The starting design was a 94-residue minibinder with a long acidic tail, and its target was a sulfhydryl oxidase from budding yeast (Saccharomycetales). The model could not place it on the target with any certainty. All structures and binding effects described here were computed, and however reasonable they look, none was measured.

Target sequence: MATGKAPKLPSKKESSTVSNSSSSSQFIPSTNPSEPPSFYKKLDPPDVAQLGRSSWTLLHSIAATYPETPTTKQQQDMKSFLHLFAGVYPCWYCGEDFQKYIQKNEPLTKSQDDLGKWLCEAHNDVNVKLGKPKFDCNFWKRRWKDGWDEE

Starting binder sequence: SEREYIRKLMIRIWEIRKMANDIDNPEAKAEYMKIFYKLQKLAEKNPDARRLLRYLQRNRPDPDSAKALDKAFSMFSDFGDDDDFFDDDDDDDD

Here is the predicted structure of the unmutated complex.
């Protein structure tokens, strides 16, 4: 029987959303230097889902600005970036899972469209593991580069 | 209950860690990843799963000890449900 140490967990307030409808108090200086200003939104650190959404947004946006005909160095740099990103991702198991995906599915960096579709498929691999529907990767440019202009 | 299911997933992570004695073991990683994705799905609507995952994402278990897993398990084993595996009875407040 494993006898772990049982420290008391610190009581932590539920995350509270402060309604910031009052902007008239922004000229009041902070009166307690050991406390943050009361107008700060006291958001908790991002959870796995929030981190994932932000990270996928960044990666897809990188693809949307990637050259349509990248040089060999740009192609190599993008592959290196994806490996390094996975290695420093602030969710170690998420990063290891992405590294495993990259090892099985080498990033397609020869064009912007190749990279965008490759990232879309990588995102879908995670969606399926989470029980979410797949995104149709033919629309990756409308979602991340061009927008849905006409409708 | 979902809380009991989450506890069972934590116990399974702990068992895999003790059996493998090394988080770099490929079979152990595959089992961890299945459990982490189950927890991520639960975390969409379950605050306990969300809080647990946030801790686990930031605290890689030490290969030579299960410190992060021990801490995560203690964070989650506040009372309410009967869990005889790793709760030794928390009457003993130090």
């Amino acid at each position: 029987m494993a006898t772990g140490k049982a420290p008391k967990l610190p009581s932590k307030k539920e995350s509270s959303t402060v309604s910031n409808s009052s902007s008239s108090s922004q000229f009041i200086p902070s009166t307690n230097p050991s406390e943050p200003p009361s107008f700060y939104k006291k958001l908790d650190p991002p959870d796995v889902a929030q981190l994932g959404r932000s990270s996928w947004t960044l990666l897809h946006s990188i693809a949307a600005t990637y050259p349509e005909t990248p040089t060999t160095k740009q192609q190599q740099d993008m592959k290196s970036f994806l490996h390094l990103f996975a290695g420093v991702y602030p969710c170690w198991y998420c990063g290891e899972d992405f590294q495993k995906y990259i090892q099985k599915n080498e990033p397609l960096t020869k064009s912007q469209d190749d990279l965008g579709k490759w990232l879309c498929e990588a995102h879908n691999d995670v969606n399926v593991k989470l029980g979410k529907p797949k995104f149709d990767c033919n629309f990756w440019k409308r979602r991340w580069k061009d927008g849905w202009d006409e409708e | 209950s979902e809380r009991e299911y989450i506890r069972k997933l934590m116990i399974r992570i702990w068992e895999i860690r003790k059996m493998a004695n090394d988080i770099d073991n490929p079979e152990a990683k595959a089992e961890y990843m299945k459990i982490f994705y189950k927890l991520q799905k639960l975390a969409e609507k379950n605050p306990d799963a969300r809080r647990l995952l946030r801790y686990l994402q930031r605290n890689r278990p030490d290969p030579d000890s299960a410190k992060a897993l021990d801490k995560a398990f203690s964070m989650f084993s506040d009372f309410g449900d009967d869990d005889d595996f790793f709760d030794d009875d928390d009457d003993d407040d130090d």

## Mutant 1: position 37

The substitution p.Tyr37Phe, in the binder's helix 2, was expected to reduce affinity. It removed a hydroxyl and left the aromatic ring. Neither version settled into a reliable position on the target, so no particular contact could be blamed, and the starting design was kept.

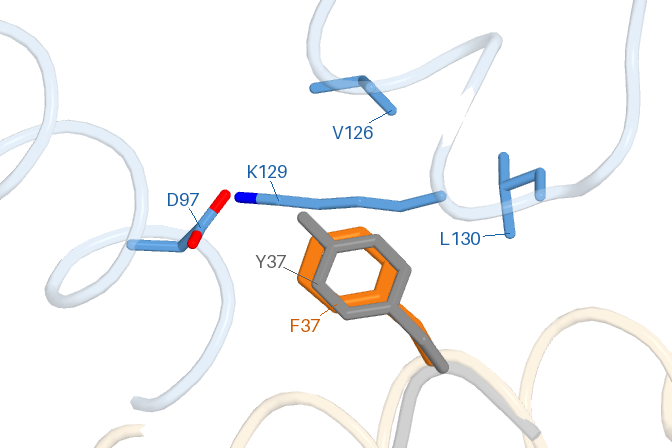
Close-up of p.Tyr37Phe with target Asp97, Val126, Lys129 and Leu130, showing the old side chain in gray, the new one in orange and the target's residues in blue. In every panel, a dashed line is a polar contact in that particular model; some don't hold up in repeat predictions, and the text doesn't count them.

## Mutant 2: position 57

With p.Gln57Leu, in helix 3, computed binding went down. A polar amide gave way to a branched hydrocarbon, but the binder's placement remained uncertain and offered no structural explanation.

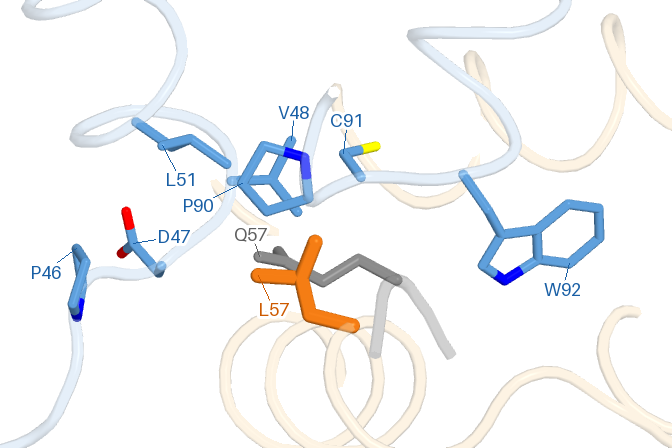
Close-up of p.Gln57Leu with target residues including Val48, Pro90, Cys91 and Trp92.

## Mutant 3: position 33

The helix 2 substitution p.Met33Ile came out ahead in the prediction. The binder now had a well-defined position, with Ile33 resting against target Asp97. Isoleucine is stiffer than methionine and may have helped the helix seat itself, although this contact alone hardly explained the change. This mutant became the best design so far.

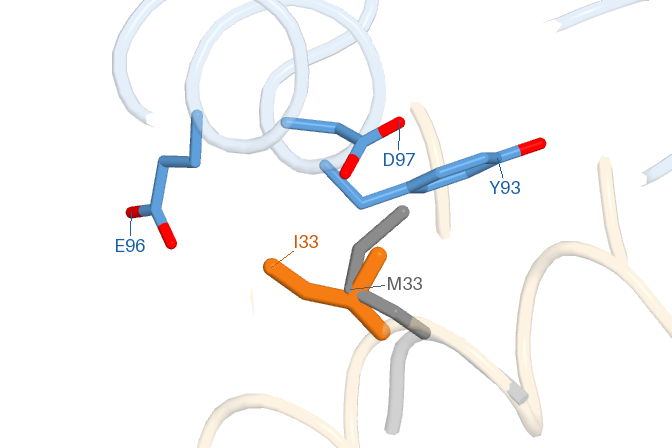
Close-up of p.Met33Ile with target Tyr93, Glu96 and Asp97.

## Mutant 4: position 53

The calculation strongly disfavored p.Leu53Lys. From helix 3, Leu53 had nestled against target Val48 and Tyr93, and with lysine the binder no longer docked convincingly. The likely cause was a charge pushed into a hydrophobic patch, where it would have to shed water with no partner to compensate.

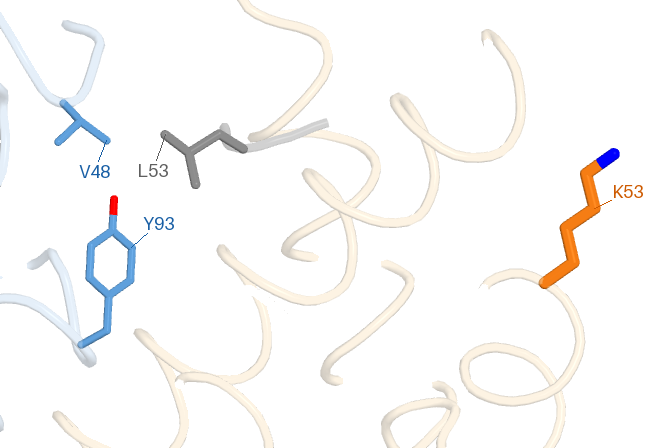
Close-up of p.Leu53Lys with target Val48 and Tyr93, the mutant laid onto the earlier design's pose.

## Mutant 5: position 57

The substitution p.Gln57Ser was expected to enhance affinity greatly. Gln57 had touched target Val48 and Cys91 and hydrogen-bonded to the backbone of Pro90. Ser57 kept the Cys91 contact, gave up the others, met Tyr93 and formed a backbone-to-backbone hydrogen bond with target Trp92.

Since that bond used main-chain atoms, serine's contribution was probably its small size, which could let the end of helix 3 approach more closely. Ser57 joined Ile33 in the best design so far.

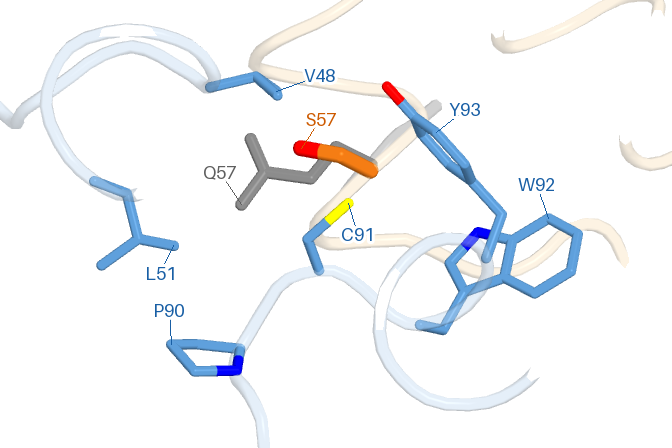
Close-up of p.Gln57Ser with target residues including Val48, Pro90, Cys91, Trp92 and Tyr93.

## Mutant 6: position 56

Shortening the neighboring helix 3 residue with p.Leu56Ala was computed to be unfavorable. Its backbone hydrogen bond to target Trp92 survived, but the binder shifted. Binder Lys29 lost its salt bridge with target Glu96, which picked up a hydrogen bond from binder Tyr32 instead. The leucine side chain had made no evident target contact, so it may have served to brace the binder's own helices. Leu56 was retained.

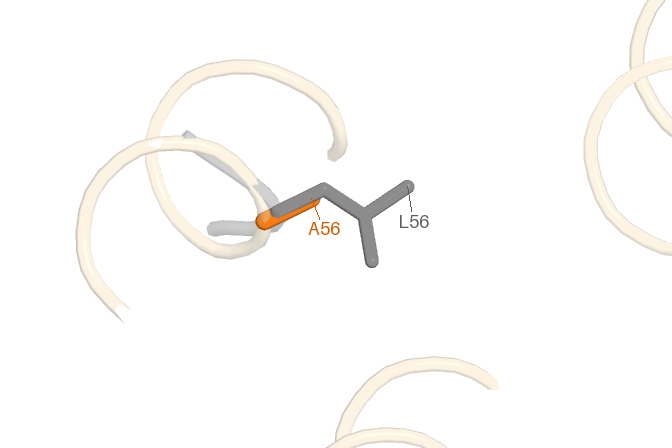
Close-up of p.Leu56Ala, with no target residue near enough to be drawn.

## Mutant 7: position 36

The mutant carrying p.Phe36Leu came out behind in the prediction. Like phenylalanine, leucine reached from helix 2 to target Trp92 and Tyr93. Nearby, binder Tyr37 gained a contact with Tyr93 while Ser57 lost its own. A broad, flat ring plausibly filled the space beside these target aromatics better than a smaller aliphatic group did.

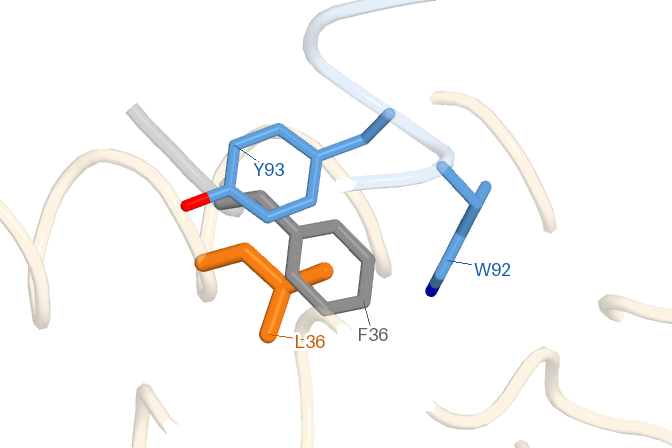
Close-up of p.Phe36Leu with target Trp92 and Tyr93.

## Mutant 8: position 60

In the loop after helix 3, p.Arg60Lys left computed binding about the same. Although the binder moved, lysine did both of arginine's jobs, lying against target Trp92 and forming a salt bridge with Glu96. Either long, positively charged side chain seemed to suit the site. With nothing clearly gained, Arg60 stayed.

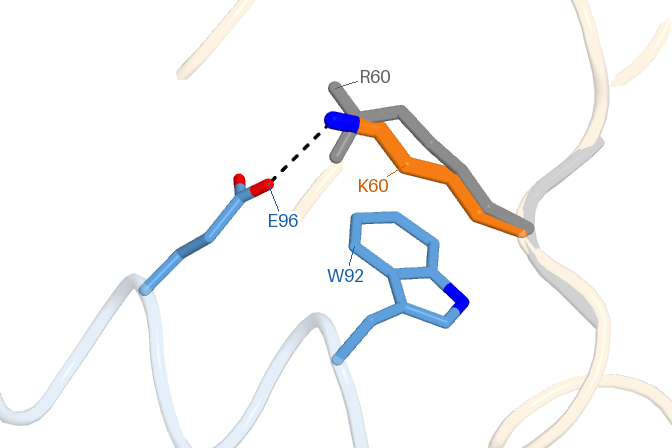
Close-up of p.Arg60Lys with target Trp92 and Glu96, the old binder laid onto the new pose.

## Mutant 9: position 40

Computed binding fell with p.Gln40Trp in helix 2. Gln40 had touched target Val48 and Leu130 while hydrogen-bonding to Tyr93. Tryptophan kept the nonpolar contacts and reached Ala49 as well, but the hydrogen bond disappeared. The extra hydrophobic surface apparently did not make up for a well-placed polar group, and the substitution was dropped.

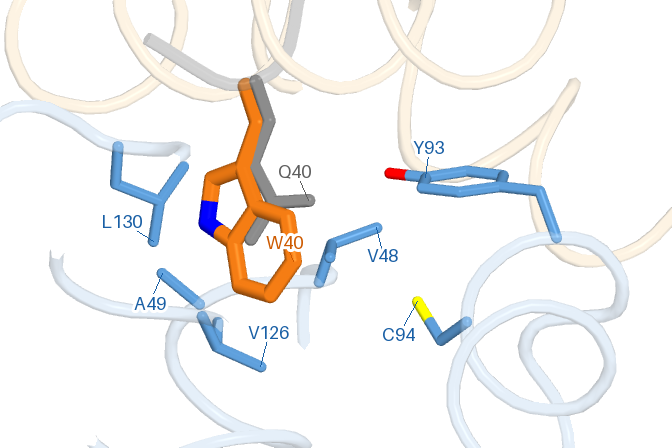
Close-up of p.Gln40Trp with target residues including Val48, Ala49, Tyr93 and Leu130.

## Mutant 10: positions 36, 56 and 60

The combination p.Phe36Met/p.Leu56Val/p.Arg60Lys was expected to reduce affinity sharply. Met36 still touched target Tyr93 but had lost phenylalanine's contact with Trp92. Val56 preserved the backbone hydrogen bond to Trp92, and Lys60 preserved arginine's contacts with Trp92 and Glu96.

Lysine alone had been about neutral, so suspicion fell on the other substitutions, both at positions where an earlier replacement had been unfavorable. Their separate effects could not be untangled.

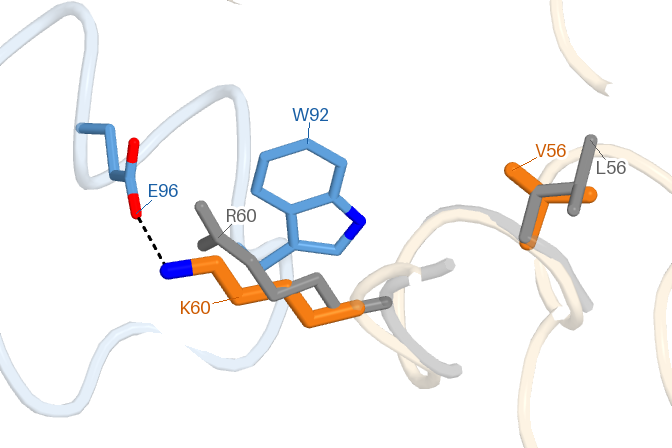
Close-up of p.Leu56Val and p.Arg60Lys with target Trp92 and Glu96.

## Mutant 11: positions 56, 57 and 58

Rewriting the end of helix 3 with p.Leu56Gly/p.Ser57Glu/p.Arg58Phe put the design far behind in the prediction. This stretch had held target Trp92 through backbone hydrogen bonds, and Arg58 had bonded to the backbone of target Pro46. The mutant had no dependable binding position.

Glycine can loosen a helix, glutamate brought bulk and charge to a spot that had favored serine, and a phenylalanine side chain cannot donate a hydrogen bond. Any or all of these could have contributed.

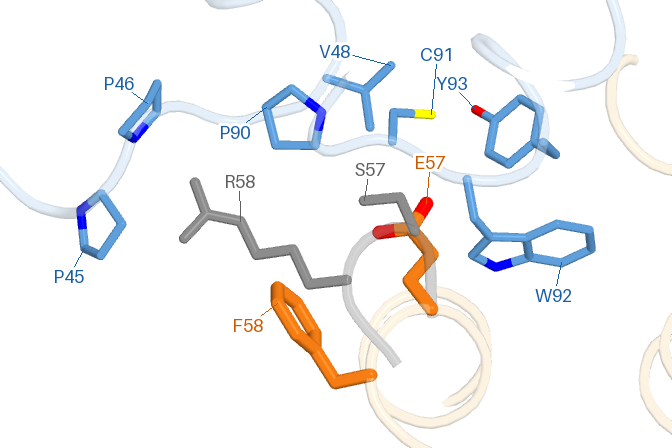
Close-up of p.Ser57Glu and p.Arg58Phe with target residues including Pro46, Cys91, Trp92 and Tyr93, the mutant laid onto the earlier design's pose.

## Mutant 12: position 54

The calculation was essentially indifferent to p.Arg54Asn in helix 3. Arg54 had lain along target Pro45 and Asp47 and hydrogen-bonded to the Pro45 backbone. The shorter asparagine stayed against Asp47 and bonded to the backbone of Val48 instead. One polar contact seemed to stand in for another, suggesting that a positive charge was not essential here. Arg54 remained.

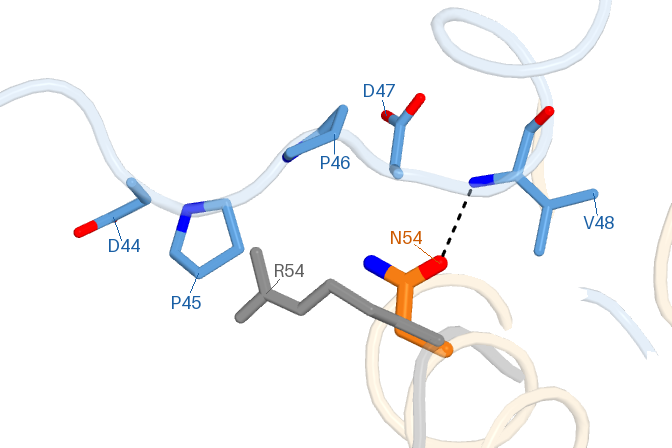
Close-up of p.Arg54Asn with target Asp44, Pro45, Pro46, Asp47 and Val48.

## Mutant 13: position 50

One helical turn earlier, p.Arg50Tyr was computed to be highly unfavorable. Arg50 had leaned against target Asp47 and formed a salt bridge with it, and with tyrosine the model could no longer place the binder reliably. Unlike Arg54, this arginine had been paired with the target's negative charge, which may explain why a neutral replacement cost so much.

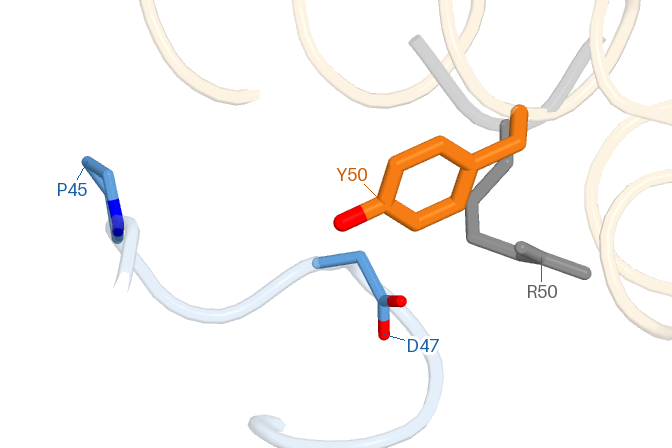
Close-up of p.Arg50Tyr with target Pro45 and Asp47, the mutant laid onto the earlier design's pose.

## Mutant 14: position 60

Computed binding dropped steeply with p.Arg60Leu. Leucine still touched target Trp92 and added a backbone hydrogen bond to it, but the salt bridge with Glu96 was gone and the binder shifted. Lysine had also shifted the binder, yet had kept that bridge at no evident cost. The comparison pointed to positive charge as the important feature of this loop position.

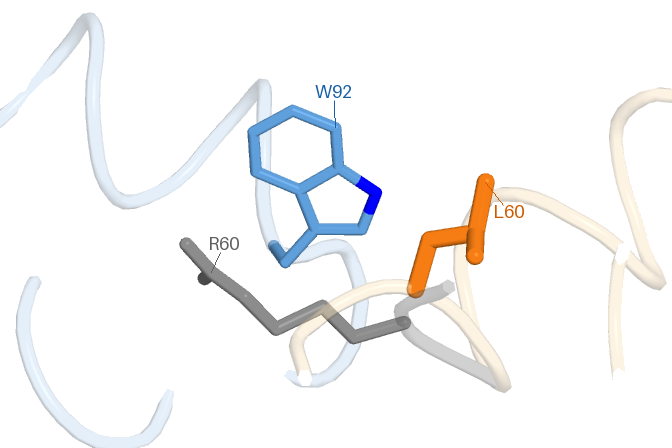
Close-up of p.Arg60Leu with target Trp92, the old binder laid onto the new pose.

## Mutant 15: positions 37, 53 and 59

The set p.Tyr37Glu/p.Leu53Trp/p.Asn59Trp was heavily disfavored by the calculation. Tyr37 had hydrogen-bonded to target Asp97 and rested against it, Lys129 and Leu130. Leu53 had sat against target Val48 and Tyr93, while Asn59, in the loop, had only grazed Trp92.

After the substitutions, the binder's position became uncertain. Glu37 may have been repelled by Asp97, and Trp53 may have been too large for its site, but this mutant could not single out a cause.

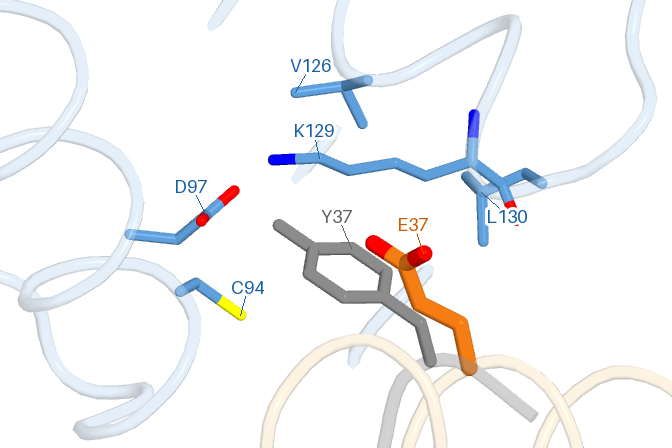
Close-up of p.Tyr37Glu with target Cys94, Asp97, Val126, Lys129 and Leu130, the mutant laid onto the earlier design's pose.

## Mutant 16: positions 30, 32 and 37

Together, the helix 2 substitutions p.Ala30Asp/p.Tyr32Phe/p.Tyr37Phe were expected to enhance affinity. Ala30 had made no lasting target contact, whereas Asp30 formed a salt bridge with target Lys100. Phe32 lay against target Trp92, as tyrosine had. Phe37 gave up the hydrogen bond to target Asp97, stayed in contact with Asp97, Lys129 and Leu130, and also reached Tyr93.

The new charge pair and the added aromatic contact were both plausible contributors, but neither was isolated. On its own in the starting design, p.Tyr37Phe had been unfavorable, so its effect may have depended on the surrounding sequence, or its partners may have outweighed it. All three substitutions were carried forward.

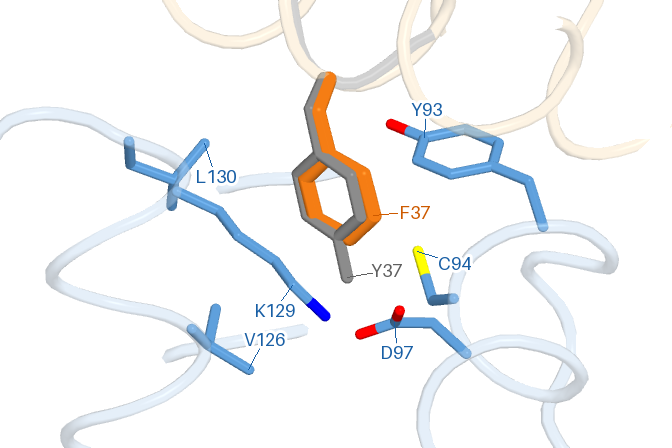
Close-up of p.Tyr37Phe with target Tyr93, Cys94, Asp97, Val126, Lys129 and Leu130.

## The final design

The best design overall was mutant 16, which differed from the start by p.Ala30Asp/p.Tyr32Phe/p.Met33Ile/p.Tyr37Phe/p.Gln57Ser. It came out far ahead of the starting design in the prediction, and its interface was modelled with confidence.

Final binder sequence: SEREYIRKLMIRIWEIRKMANDIDNPEAKDEFIKIFFKLQKLAEKNPDARRLLRYLSRNRPDPDSAKALDKAFSMFSDFGDDDDFFDDDDDDDD

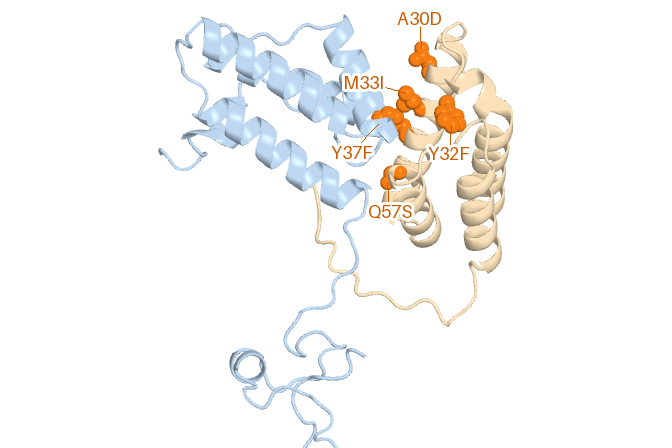
The whole final complex, with the target in pale blue, the binder in pale orange and the side chains that differ from the start as orange spheres.

## What this target wants from a binder

The predictions favored a hydrophobic center built around target Trp92, Tyr93, Val48 and Leu130. Binder Phe32, Phe36, Phe37, Leu53 and Pro61 covered this surface, with the clearest support for an aromatic ring at 36 and a medium-sized nonpolar side chain at 53. Gln40 supplied a hydrogen bond to Tyr93. Isoleucine was preferred to methionine at 33, though it was not among the final interface contacts. At the end of helix 3, the calculation favored leucine at 56 and a small serine at 57, where the binder's backbone bonded to Trp92.

Around that center, the modelled interface matched the target's charges. Binder Arg50 paired with target Asp47, Lys29 and Arg60 with Glu96, Asp30 with Lys100, and Glu44 with Lys132. Position 60 accepted lysine as well as arginine. Binder positions 54 and 58 hydrogen-bonded to the backbone of the target loop around Pro45 and Pro46, and asparagine served about as well as arginine at 54.

The predictions argued against putting a charge at binder position 53, removing the positive charge at 50 or 60, shrinking the side chains at 36 or 56, and trading the hydrogen bond of Gln40 for hydrophobic bulk.